# Fitting an antibody to an acyl carrier protein

An acidic surface with hydrophobic side chains scattered through it poses a double problem: a binder must cover the greasy parts without burying charges that have no partner. Such is our site, formed by helices and loops of an acyl carrier protein from an unclassified Streptomyces.

Target: MDPIFSTVVTCLHKVLAREVPIEPETSIISDLGLDSLQMIELLLTVEDALQVELDFENMDMDCLESVDAFCRFVSTKG

Starting antibody Fv: VH: QVQLVQSGAEVKKPGASVKVSCKASGYDFDSLSIHWVRQAPGQRLEWMGWINAVFDRTKYSQKFQGRVTITRDTSASTAYMELSSLRSEDTAVYYCAGYDFSSGNSFEGLYWGQGTLVTVSS VL: DIQMTQSPSTLSASVGDRVTITCRASQSIWIFLAWYQQKPGKAPKLLIYDASKLKSGVPSRFSGSGSGTEFTLTISSLQPDDFATYYCQQLTRLPLTFGQGTKVEIK

Co-folded model of the target and the binder:
Amino acid sequence: MDPIFSTVVTCLHKVLAREVPIEPETSIISDLGLDSLQMIELLLTVEDALQVELDFENMDMDCLESVDAFCRFVSTKG
Amino acid sequence: QVQLVQSGAEVKKPGASVKVSCKASGYDFDSLSIHWVRQAPGQRLEWMGWINAVFDRTKYSQKFQGRVTITRDTSASTAYMELSSLRSEDTAVYYCAGYDFSSGNSFEGLYWGQGTLVTVSS
Amino acid sequence: DIQMTQSPSTLSASVGDRVTITCRASQSIWIFLAWYQQKPGKAPKLLIYDASKLKSGVPSRFSGSGSGTEFTLTISSLQPDDFATYYCQQLTRLPLTFGQGTKVEIK
């Protein structure tokens, strides 16, 4: 399993406060229903877990259409 | 219920520093992320920065980078915002706002402190 | 930084009026916009998040709409408790910027 993917899943479970099945094609917005505040917490939690600085200013909201797209954003540091 | 109580009003001279506290009660402080927002008289609200609940990771608005430090003391259930090199335009009400990271609730878990007036005058 | 512009800056209205406040973002923020009510000497009170979702306990006369760059807060029948200043806030990118506010005053 991709380390970034497994870390993102762990962070999503923390932000959601529940353990739900998450697949690469799972939509963060449509399937998981994160709101904007949960989204900000997700970004910070991922930054801390991976010890990276994500490029918030250049984040394309399309990266939230799937966990896989979000992982690609994270792997490029946004 | 979660409650955020801030320290009292302060009067400072230009060039000084101020440290505003934000004490959480009725909740697990380890699950709160704390945002700091200020409002100068007659002006809009202005986001200053934030500290993550679990790892003490901070992000600052670039406007305040280099002058603002946000910290927390888990044993005292208290977050702090320190602003240095104060100027008259830093006169504002400073708010802390907390989100319960572990709740799974969206904006339903957002709480605001009562605000702290900081006046910077000669 | 994403600039948030509200209109009008000040609005005079009577109890019972329909009030409409608009908020424009300098670039797309999708639906990640919140509306707050603030009274003098008080912290902001969240009304609406994600453009249209009403926070629990907020009266149903408040509603929000919009996406992308244009957003609207509507009060369907203004009540005495609704005379306040209203702010929008974008939550897509740091810094989390606010609009300049719209003061709703008694006519």
């Amino acid at each position: 399993m991709d380390p970034i993917f497994s870390t993102v899943v762990t962070c999503l479970h923390k932000v959601l406060a529940r353990e739900v099945p998450i697949e690469p094609e799972t939509s963060i917005i449509s399937d998981l229903g994160l709101d904007s505040l949960q989204m900000i917490e997700l970004l910070l939690t991922v930054e801390d877990a991976l010890q990276v600085e994500l490029d918030f200013e250049n984040m394309d909201m399309d990266c939230l259409e799937s966990v896989d797209a979000f992982c690609r954003f994270v792997s490029t540091k946004g | 219920q979660v409650q955020l109580v801030q320290s009292g009003a302060e009067v400072k001279k230009p060039g000084a520093s101020v440290k505003v506290s934000c004490k959480a009660s009725g909740y697990d402080f380890d699950s709160l992320s704390i945002h700091w927002v200020r409002q100068a008289p007659g002006q809009r609200l202005e986001w200053m920065g934030w500290i993550n609940a679990v790892f003490d990771r901070t992000k600052y608005s670039q406007k305040f980078q280099g002058r603002v430090t946000i910290t927390r003391d888990t044993s005292a259930s208290t977050a702090y915002m320190e602003l240095s090199s104060l100027r008259s335009e830093d006169t504002a009400v400073y708010y802390c706002a907390g989100y319960d990271f572990s709740s799974g609730n969206s904006f339903e878990g957002l709480y605001w402190g009562q605000g702290t007036l900081v006046t910077v005058s000669s | 930084d994403i600039q948030m512009t509200q209109s009008p800056s000040t609005l005079s209205a009577s109890v019972g009026d329909r009030v409409t406040i608009t908020c424009r973002a300098s670039q797309s923020i999708w639906i990640f916009l919140a509306w707050y009510q603030q009274k003098p000497g008080k912290a902001p009170k969240l009304l609406i998040y994600d453009a249209s979702k009403l926070k629990s306990g907020v009266p149903s006369r408040f509603s929000g709409s919009g996406s992308g760059t244009e957003f609207t807060l509507t009060i369907s029948s203004l009540q005495p408790d609704d005379f306040a200043t209203y702010y929008c806030q974008q939550l897509t990118r740091l810094p989390l910027t606010f609009g300049q506010g719209t003061k709703v005053e008694i006519k």

Every structure and every effect on binding here comes from computation, not measurement. Numbering runs sequentially along each chain. Binder residues are marked heavy-chain or light-chain, and unmarked residues belong to the target. Each round edits the working design, the best so far, and is compared with it.

## Round 1: phenylalanine in place of light-chain Trp30

If this edit is made, the binder is predicted to bind about equally well. The smaller CDR-L1 ring trades Ile29 for Met61, one hydrophobic neighbour for another. The edit is not kept.

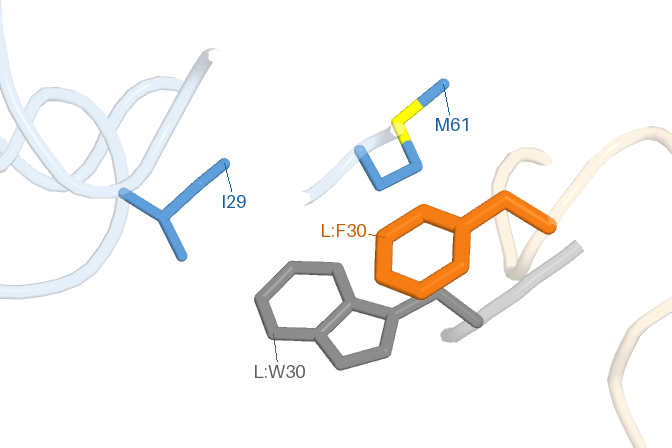
Phenylalanine replaces light-chain Trp30 near Ile29 and Met61, with the old side chain gray, the new one orange and target residues blue. Throughout, dashed lines are the polar contacts of just the one model drawn; only those that persist from model to model count as bonds in the text.

## Round 2: valine in place of light-chain Leu94

The binding prediction is essentially no change. Leucine in CDR-L3 rests against Phe56, while the shorter valine finds no lasting partner, so that contact seems to contribute little. Leucine stays.

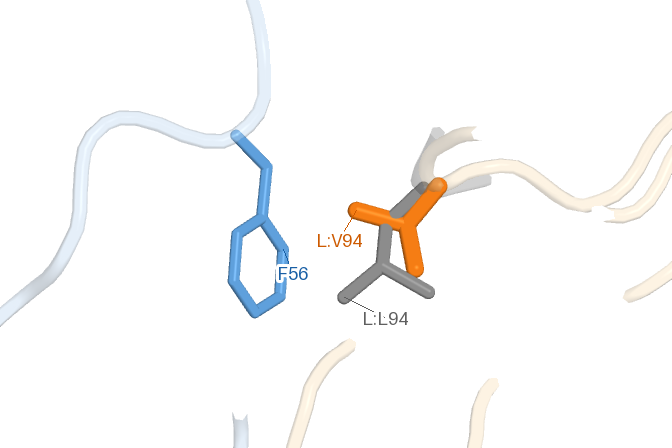
Valine replaces light-chain Leu94 near Phe56.

## Round 3: tryptophan in place of heavy-chain Tyr99, tyrosine in place of heavy-chain Gly104

Against the working design, the modelled hold is neither firmer nor looser. In CDR-H3, tryptophan covers Leu37 as tyrosine did, and the ring replacing glycine makes no consistent contact. The added bulk finds nothing new, and both edits are dropped.

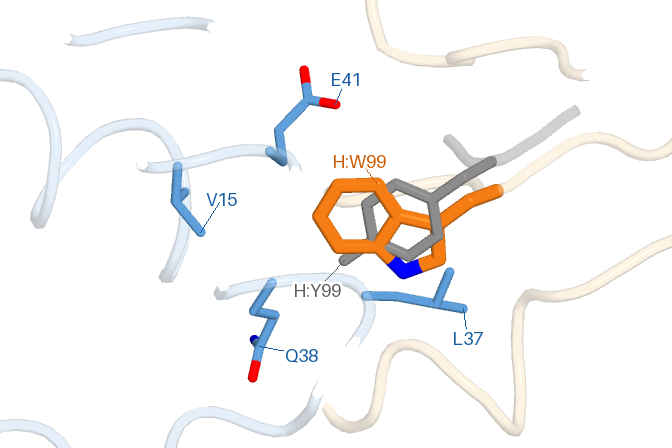
Tryptophan replaces heavy-chain Tyr99 near Leu37 and Glu41.

## Round 4: tyrosine in place of heavy-chain Phe101, valine in place of light-chain Leu94

The predicted grip is about as tight as before. The CDR-H3 ring gains a hydrogen bond to Glu41 and reaches Lys14 and Val15, while valine meets Leu44 instead of Phe56. Losses elsewhere, including heavy-chain Trp50's contact with Ile40, may offset the gains. Neither edit stays.

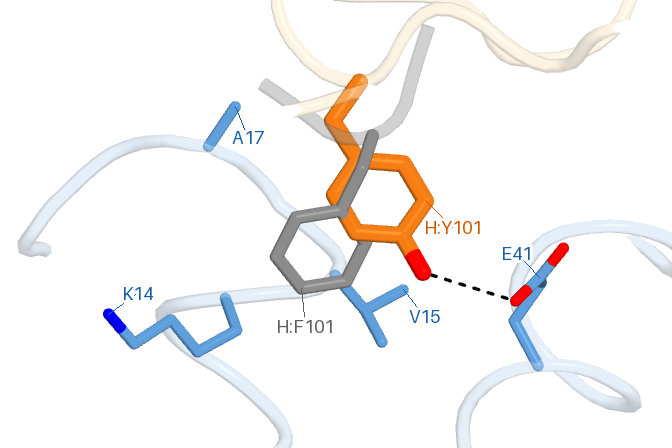
Tyrosine replaces heavy-chain Phe101 near Lys14, Val15 and Glu41, with the old binder overlaid on the new pose.

## Round 5: phenylalanine in place of light-chain Trp30, isoleucine in place of light-chain Leu94

In this variant, the computed interaction is preserved. Phenylalanine touches both Ile29 and Met61, but isoleucine leaves Phe56 and only grazes Leu44. The working design is unchanged.

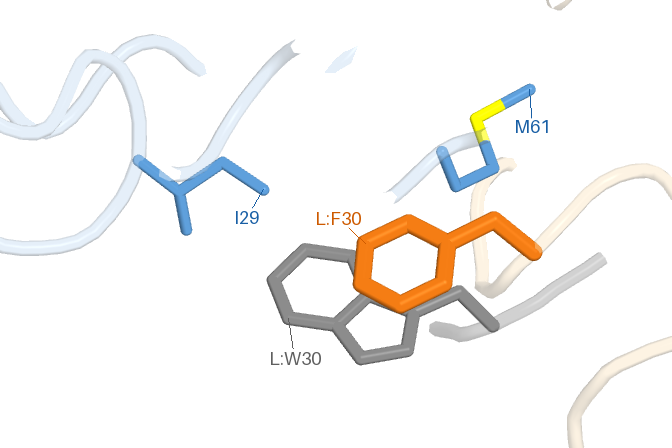
Phenylalanine replaces light-chain Trp30 beside Ile29 and Met61.

## Round 6: tyrosine in place of heavy-chain Phe55, isoleucine in place of light-chain Leu94

With these edits, the binder is predicted to bind better. The CDR-H2 ring still lies against Asp48, but now also meets Thr45 and hydrogen-bonds to Lys14. Isoleucine has no stable contact. A hydroxyl suits this polar patch and is a plausible cause, though tyrosine is never tested alone. Both edits carry forward.

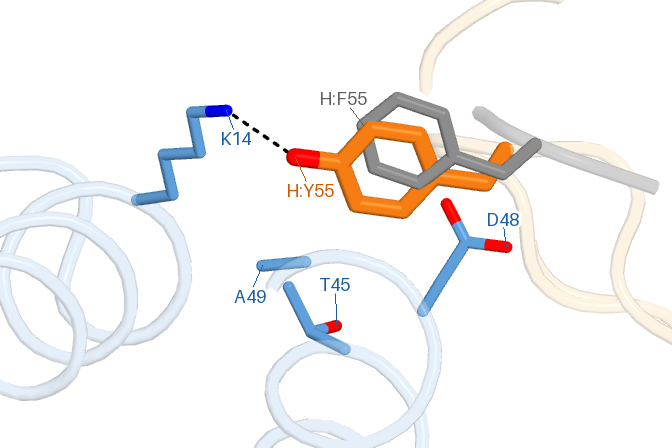
Tyrosine replaces heavy-chain Phe55 near Lys14, Thr45 and Asp48.

## Round 7: asparagine in place of heavy-chain Tyr99, methionine in place of light-chain Phe32

The predicted result is a loss. Asparagine keeps Leu37 but lacks the hydrogen bond that tyrosine now makes to Glu41. In CDR-L1, methionine keeps Ser36 and Met39 but gives up Ile29 and Met61. Either change could be responsible, and both are discarded.

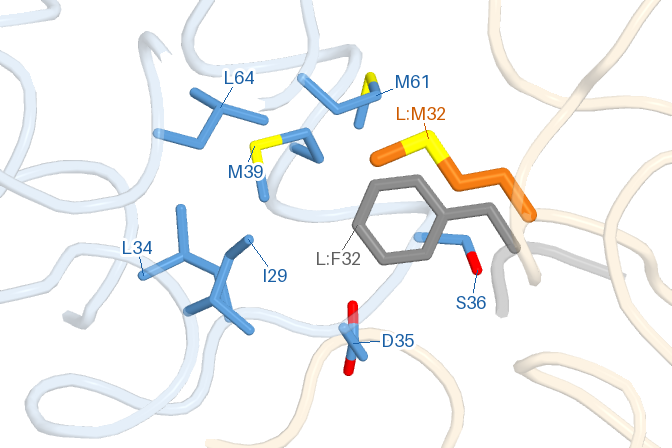
Methionine replaces light-chain Phe32 near Ile29, Ser36, Met39 and Met61.

## Round 8: leucine in place of heavy-chain Phe101

The expected hold is comparable to the working design's. Leucine lets go of Lys14 but still leans on Glu41, suggesting that an aromatic ring is optional here. Phenylalanine remains.

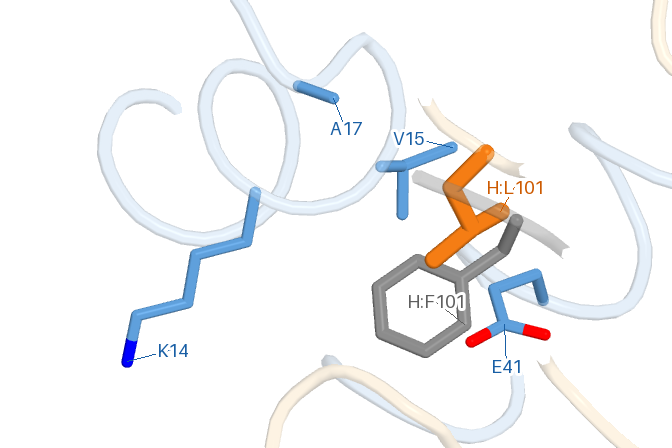
Leucine replaces heavy-chain Phe101 near Lys14 and Glu41.

## Round 9: threonine in place of heavy-chain Ser33, lysine in place of light-chain Phe32

The modelled grip is looser than before. Threonine preserves the CDR-H1 hydrogen bond to Glu41. Lysine retains only Ser36, abandoning Ile29, Met39 and Met61. A charge is a poor match for that greasy patch and is the likelier culprit, although the edits are not separated. Neither is kept.

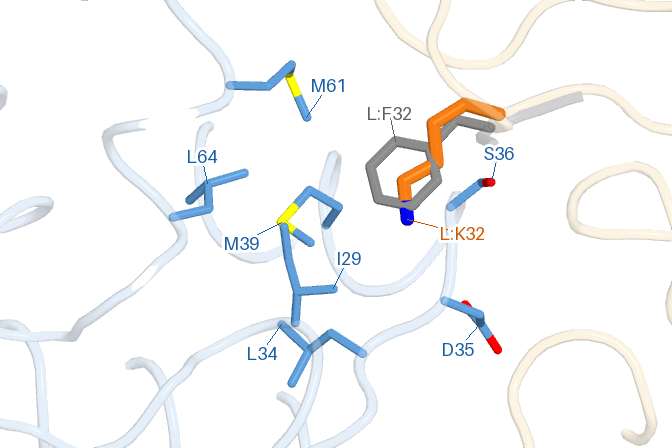
Lysine replaces light-chain Phe32 near Ile29, Ser36, Met39 and Met61.

## Round 10: tyrosine in place of heavy-chain Asn105

The predicted interaction is weakened. Asparagine only brushes Asp35, and tyrosine settles on nothing. Next door, heavy-chain Ser106 loses Leu37 while the backbone of heavy-chain Phe107 bonds to Asp35, so the ring may be disturbing CDR-H3. Asparagine stays.

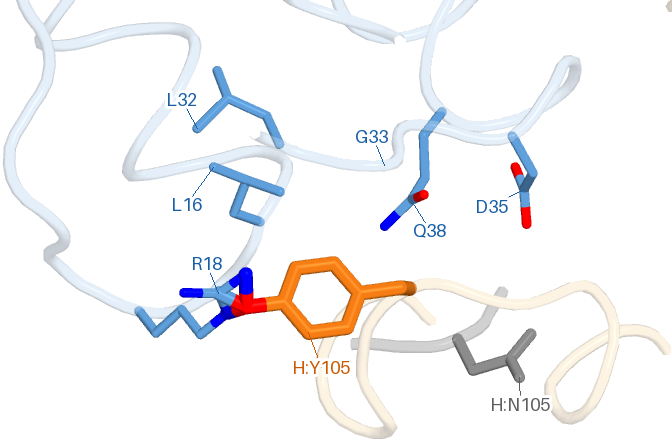
Tyrosine replaces heavy-chain Asn105 near Asp35 and Gln38.

## Round 11: isoleucine in place of heavy-chain Lys59, glutamine in place of light-chain Leu91

If both edits are made, the binder is expected to bind worse. Isoleucine in CDR-H2 keeps Leu44 but cannot form lysine's salt bridge with Glu47. Glutamine in CDR-L3 hydrogen-bonds to Ser36, while light-chain Asp50 loses its own bonds to that residue. The new bond apparently does not repay these losses, and the pair is dropped.

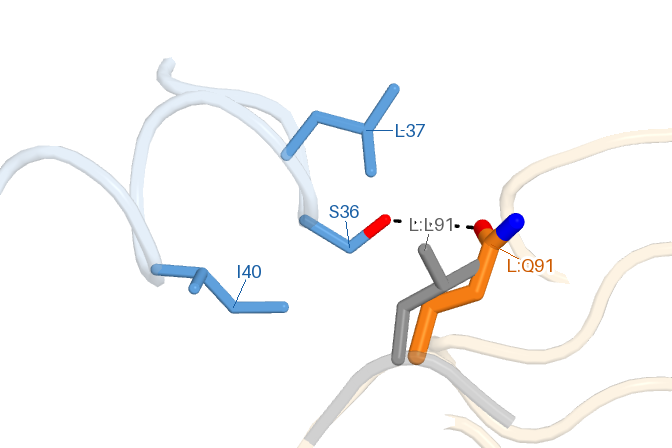
Glutamine replaces light-chain Leu91 near Ser36, Leu37 and Ile40.

## Round 12: lysine in place of heavy-chain Ser33, glycine in place of light-chain Phe32

The computed effect on binding is a loss. Lysine lies against Glu41 without a salt bridge, and both heavy-chain positions 33 and 99 lose their hydrogen bonds to it. Glycine leaves Ile29, Met39 and Met61 uncovered. Both sites suffer, and neither edit stays.

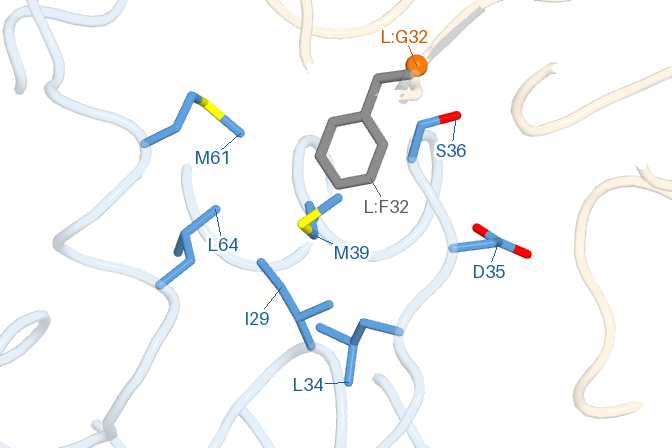
Glycine replaces light-chain Phe32 near Ile29, Ser36, Met39 and Met61.

## Round 13: leucine in place of heavy-chain Ala53

Judged against the working design, the predicted hold is firmer. Alanine barely reaches Glu41 and leucine has no steady partner, so the effect is probably indirect. CDR-H2 contacts shift: heavy-chain Arg57 gains Leu44 and a salt bridge with Glu41, while heavy-chain Ser33 and Trp50 release that glutamate. Leucine joins the working design.

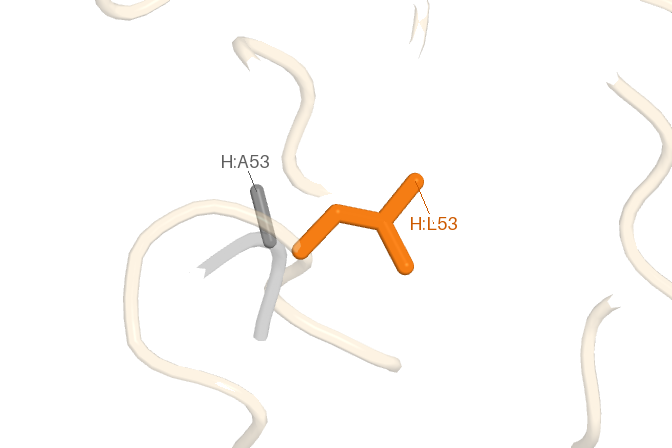
Leucine replaces heavy-chain Ala53, with the old binder overlaid on the new pose and no target residue close enough to draw.

## Round 14: tyrosine in place of light-chain Leu91

The predicted grip is far looser than before. Leucine sits lightly against Ser36, Leu37 and Ile40, and a rigid ring may not fit there. With no reliable pose for this variant, that remains conjecture. Leucine stays.

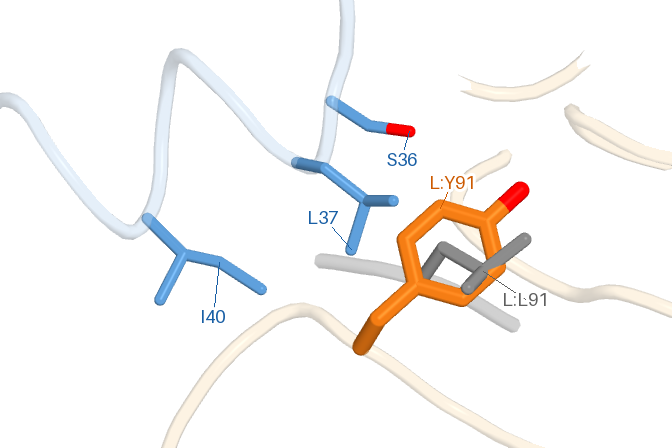
Tyrosine replaces light-chain Leu91 near Ser36, Leu37 and Ile40.

## Round 15: phenylalanine in place of light-chain Trp30

In this variant, the modelled interaction is strengthened. Phenylalanine keeps Ile29 and loses Met61, which hardly explains a gain. Across the interface, heavy-chain Ser33 and Trp50 hydrogen-bond to Glu41 as heavy-chain Arg57 releases it. The same edit was neutral in round 1, so its value seems to depend on the intervening edits. It is kept.

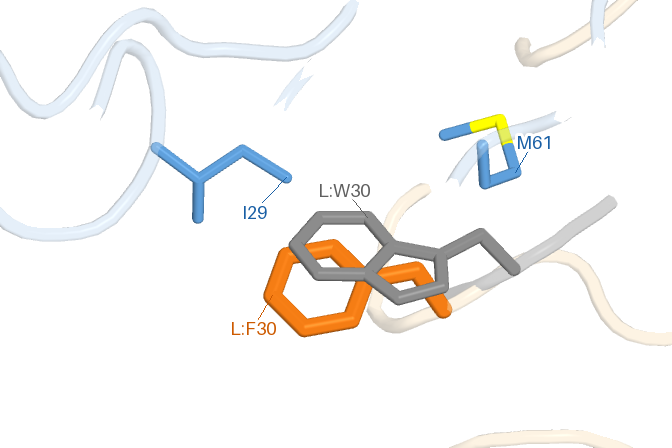
Phenylalanine replaces light-chain Trp30 near Ile29 and Met61.

## Round 16: glutamate in place of heavy-chain Trp50, valine in place of light-chain Ile94

With these edits, the binder is predicted to bind far worse. The CDR-H2 tryptophan spans Ile40, Glu41, Leu44 and Phe56 and hydrogen-bonds to Glu41. Glutamate forfeits all this and puts like charges together. Valine also loses the contacts isoleucine now has with Phe56 and Glu57, including a backbone hydrogen bond. Since valine was tolerated earlier, suspicion falls mainly on glutamate. Both are discarded.

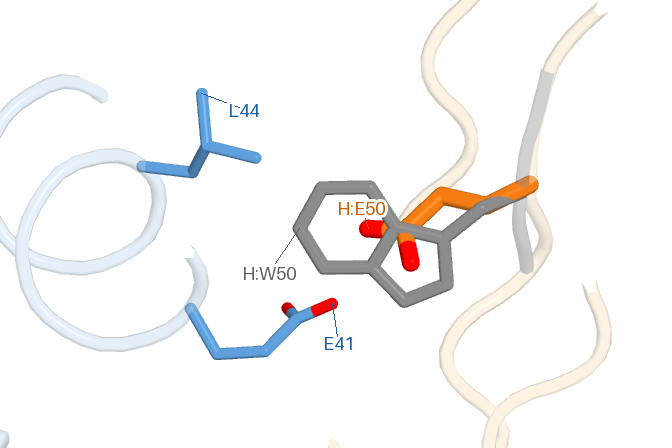
Glutamate replaces heavy-chain Trp50 near Glu41 and Leu44, with the old binder overlaid on the new pose.

## Round 17: aspartate in place of heavy-chain Val54, phenylalanine in place of light-chain Leu96

The binding prediction is a gain. Where valine had no regular partner, aspartate in CDR-H2 forms a salt bridge with Lys14. In CDR-L3, phenylalanine packs against Ile40, which leucine only skims. Heavy-chain Tyr55 also gains a hydrogen bond to Thr45. Either edit could help, and both carry forward.

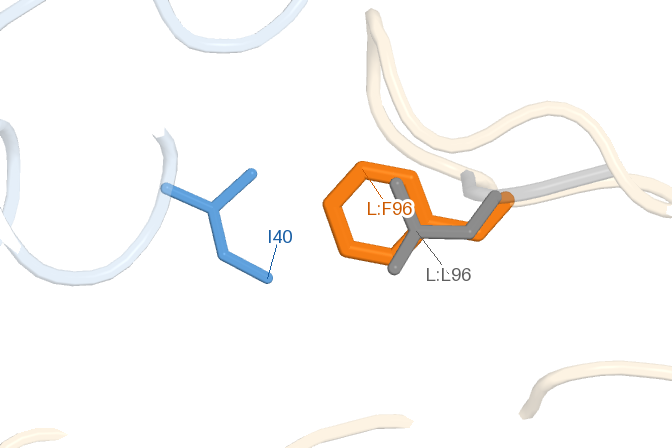
Phenylalanine replaces light-chain Leu96 beside Ile40.

## Round 18: arginine in place of heavy-chain Tyr99, histidine in place of heavy-chain Phe101

The computed hold is far looser than the working design's. Both original rings lie against Glu41, and tyrosine also hydrogen-bonds to it and covers Leu37. No trustworthy pose emerges, so the cause is uncertain, but added positive charge is no guarantee of a fit to this acidic site. Neither edit is kept.

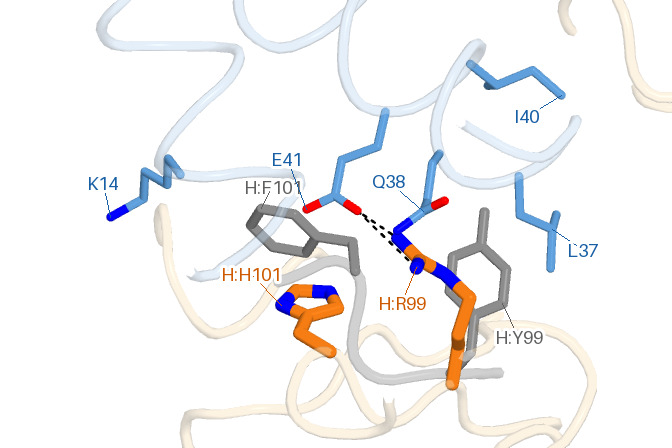
Arginine and histidine replace heavy-chain Tyr99 and Phe101 near Leu37 and Glu41.

## The final design

The best design is that of round 17, with a confidently modelled interface and far better predicted binding than the start. It carries heavy-chain Leu53, Asp54 and Tyr55, and light-chain Phe30, Ile94 and Phe96.

Final sequence: VH: QVQLVQSGAEVKKPGASVKVSCKASGYDFDSLSIHWVRQAPGQRLEWMGWINLDYDRTKYSQKFQGRVTITRDTSASTAYMELSSLRSEDTAVYYCAGYDFSSGNSFEGLYWGQGTLVTVSS VL: DIQMTQSPSTLSASVGDRVTITCRASQSIFIFLAWYQQKPGKAPKLLIYDASKLKSGVPSRFSGSGSGTEFTLTISSLQPDDFATYYCQQLTRIPFTFGQGTKVEIK

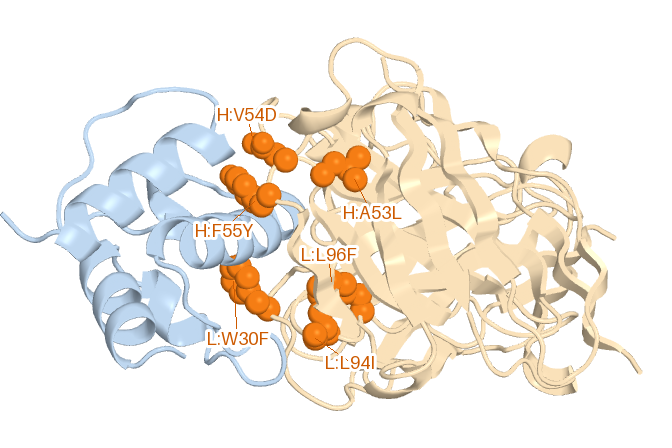
The final complex has the target in pale blue, the binder in pale orange and the side chains that differ from the start as orange spheres.

## What this target wants

The predictions favor aromatic cover for the hydrophobic patches: heavy-chain Trp50 over Ile40, Leu44 and Phe56, light-chain Phe32 over Ile29, Met39 and Met61, light-chain Phe96 on Ile40, and heavy-chain Tyr99 and Phe107 on Leu37.

Around these, they favor precisely placed polar partners. Glu41 takes neutral hydrogen-bond donors at heavy-chain positions 33, 50, 52 and 99. Glu47 pairs with heavy-chain Arg57 and Lys59, Lys14 with heavy-chain Asp54 and Tyr55, and Ser36 with light-chain Asp50. Leucine at heavy-chain 53 and phenylalanine at light-chain 30 appear to help indirectly.

They disfavor tyrosine at light-chain 91 or heavy-chain 105. On the evidence of paired edits, they also argue against replacing light-chain Phe32, giving up a salt bridge to Glu47, or putting charges in place of the neutral donors around Glu41.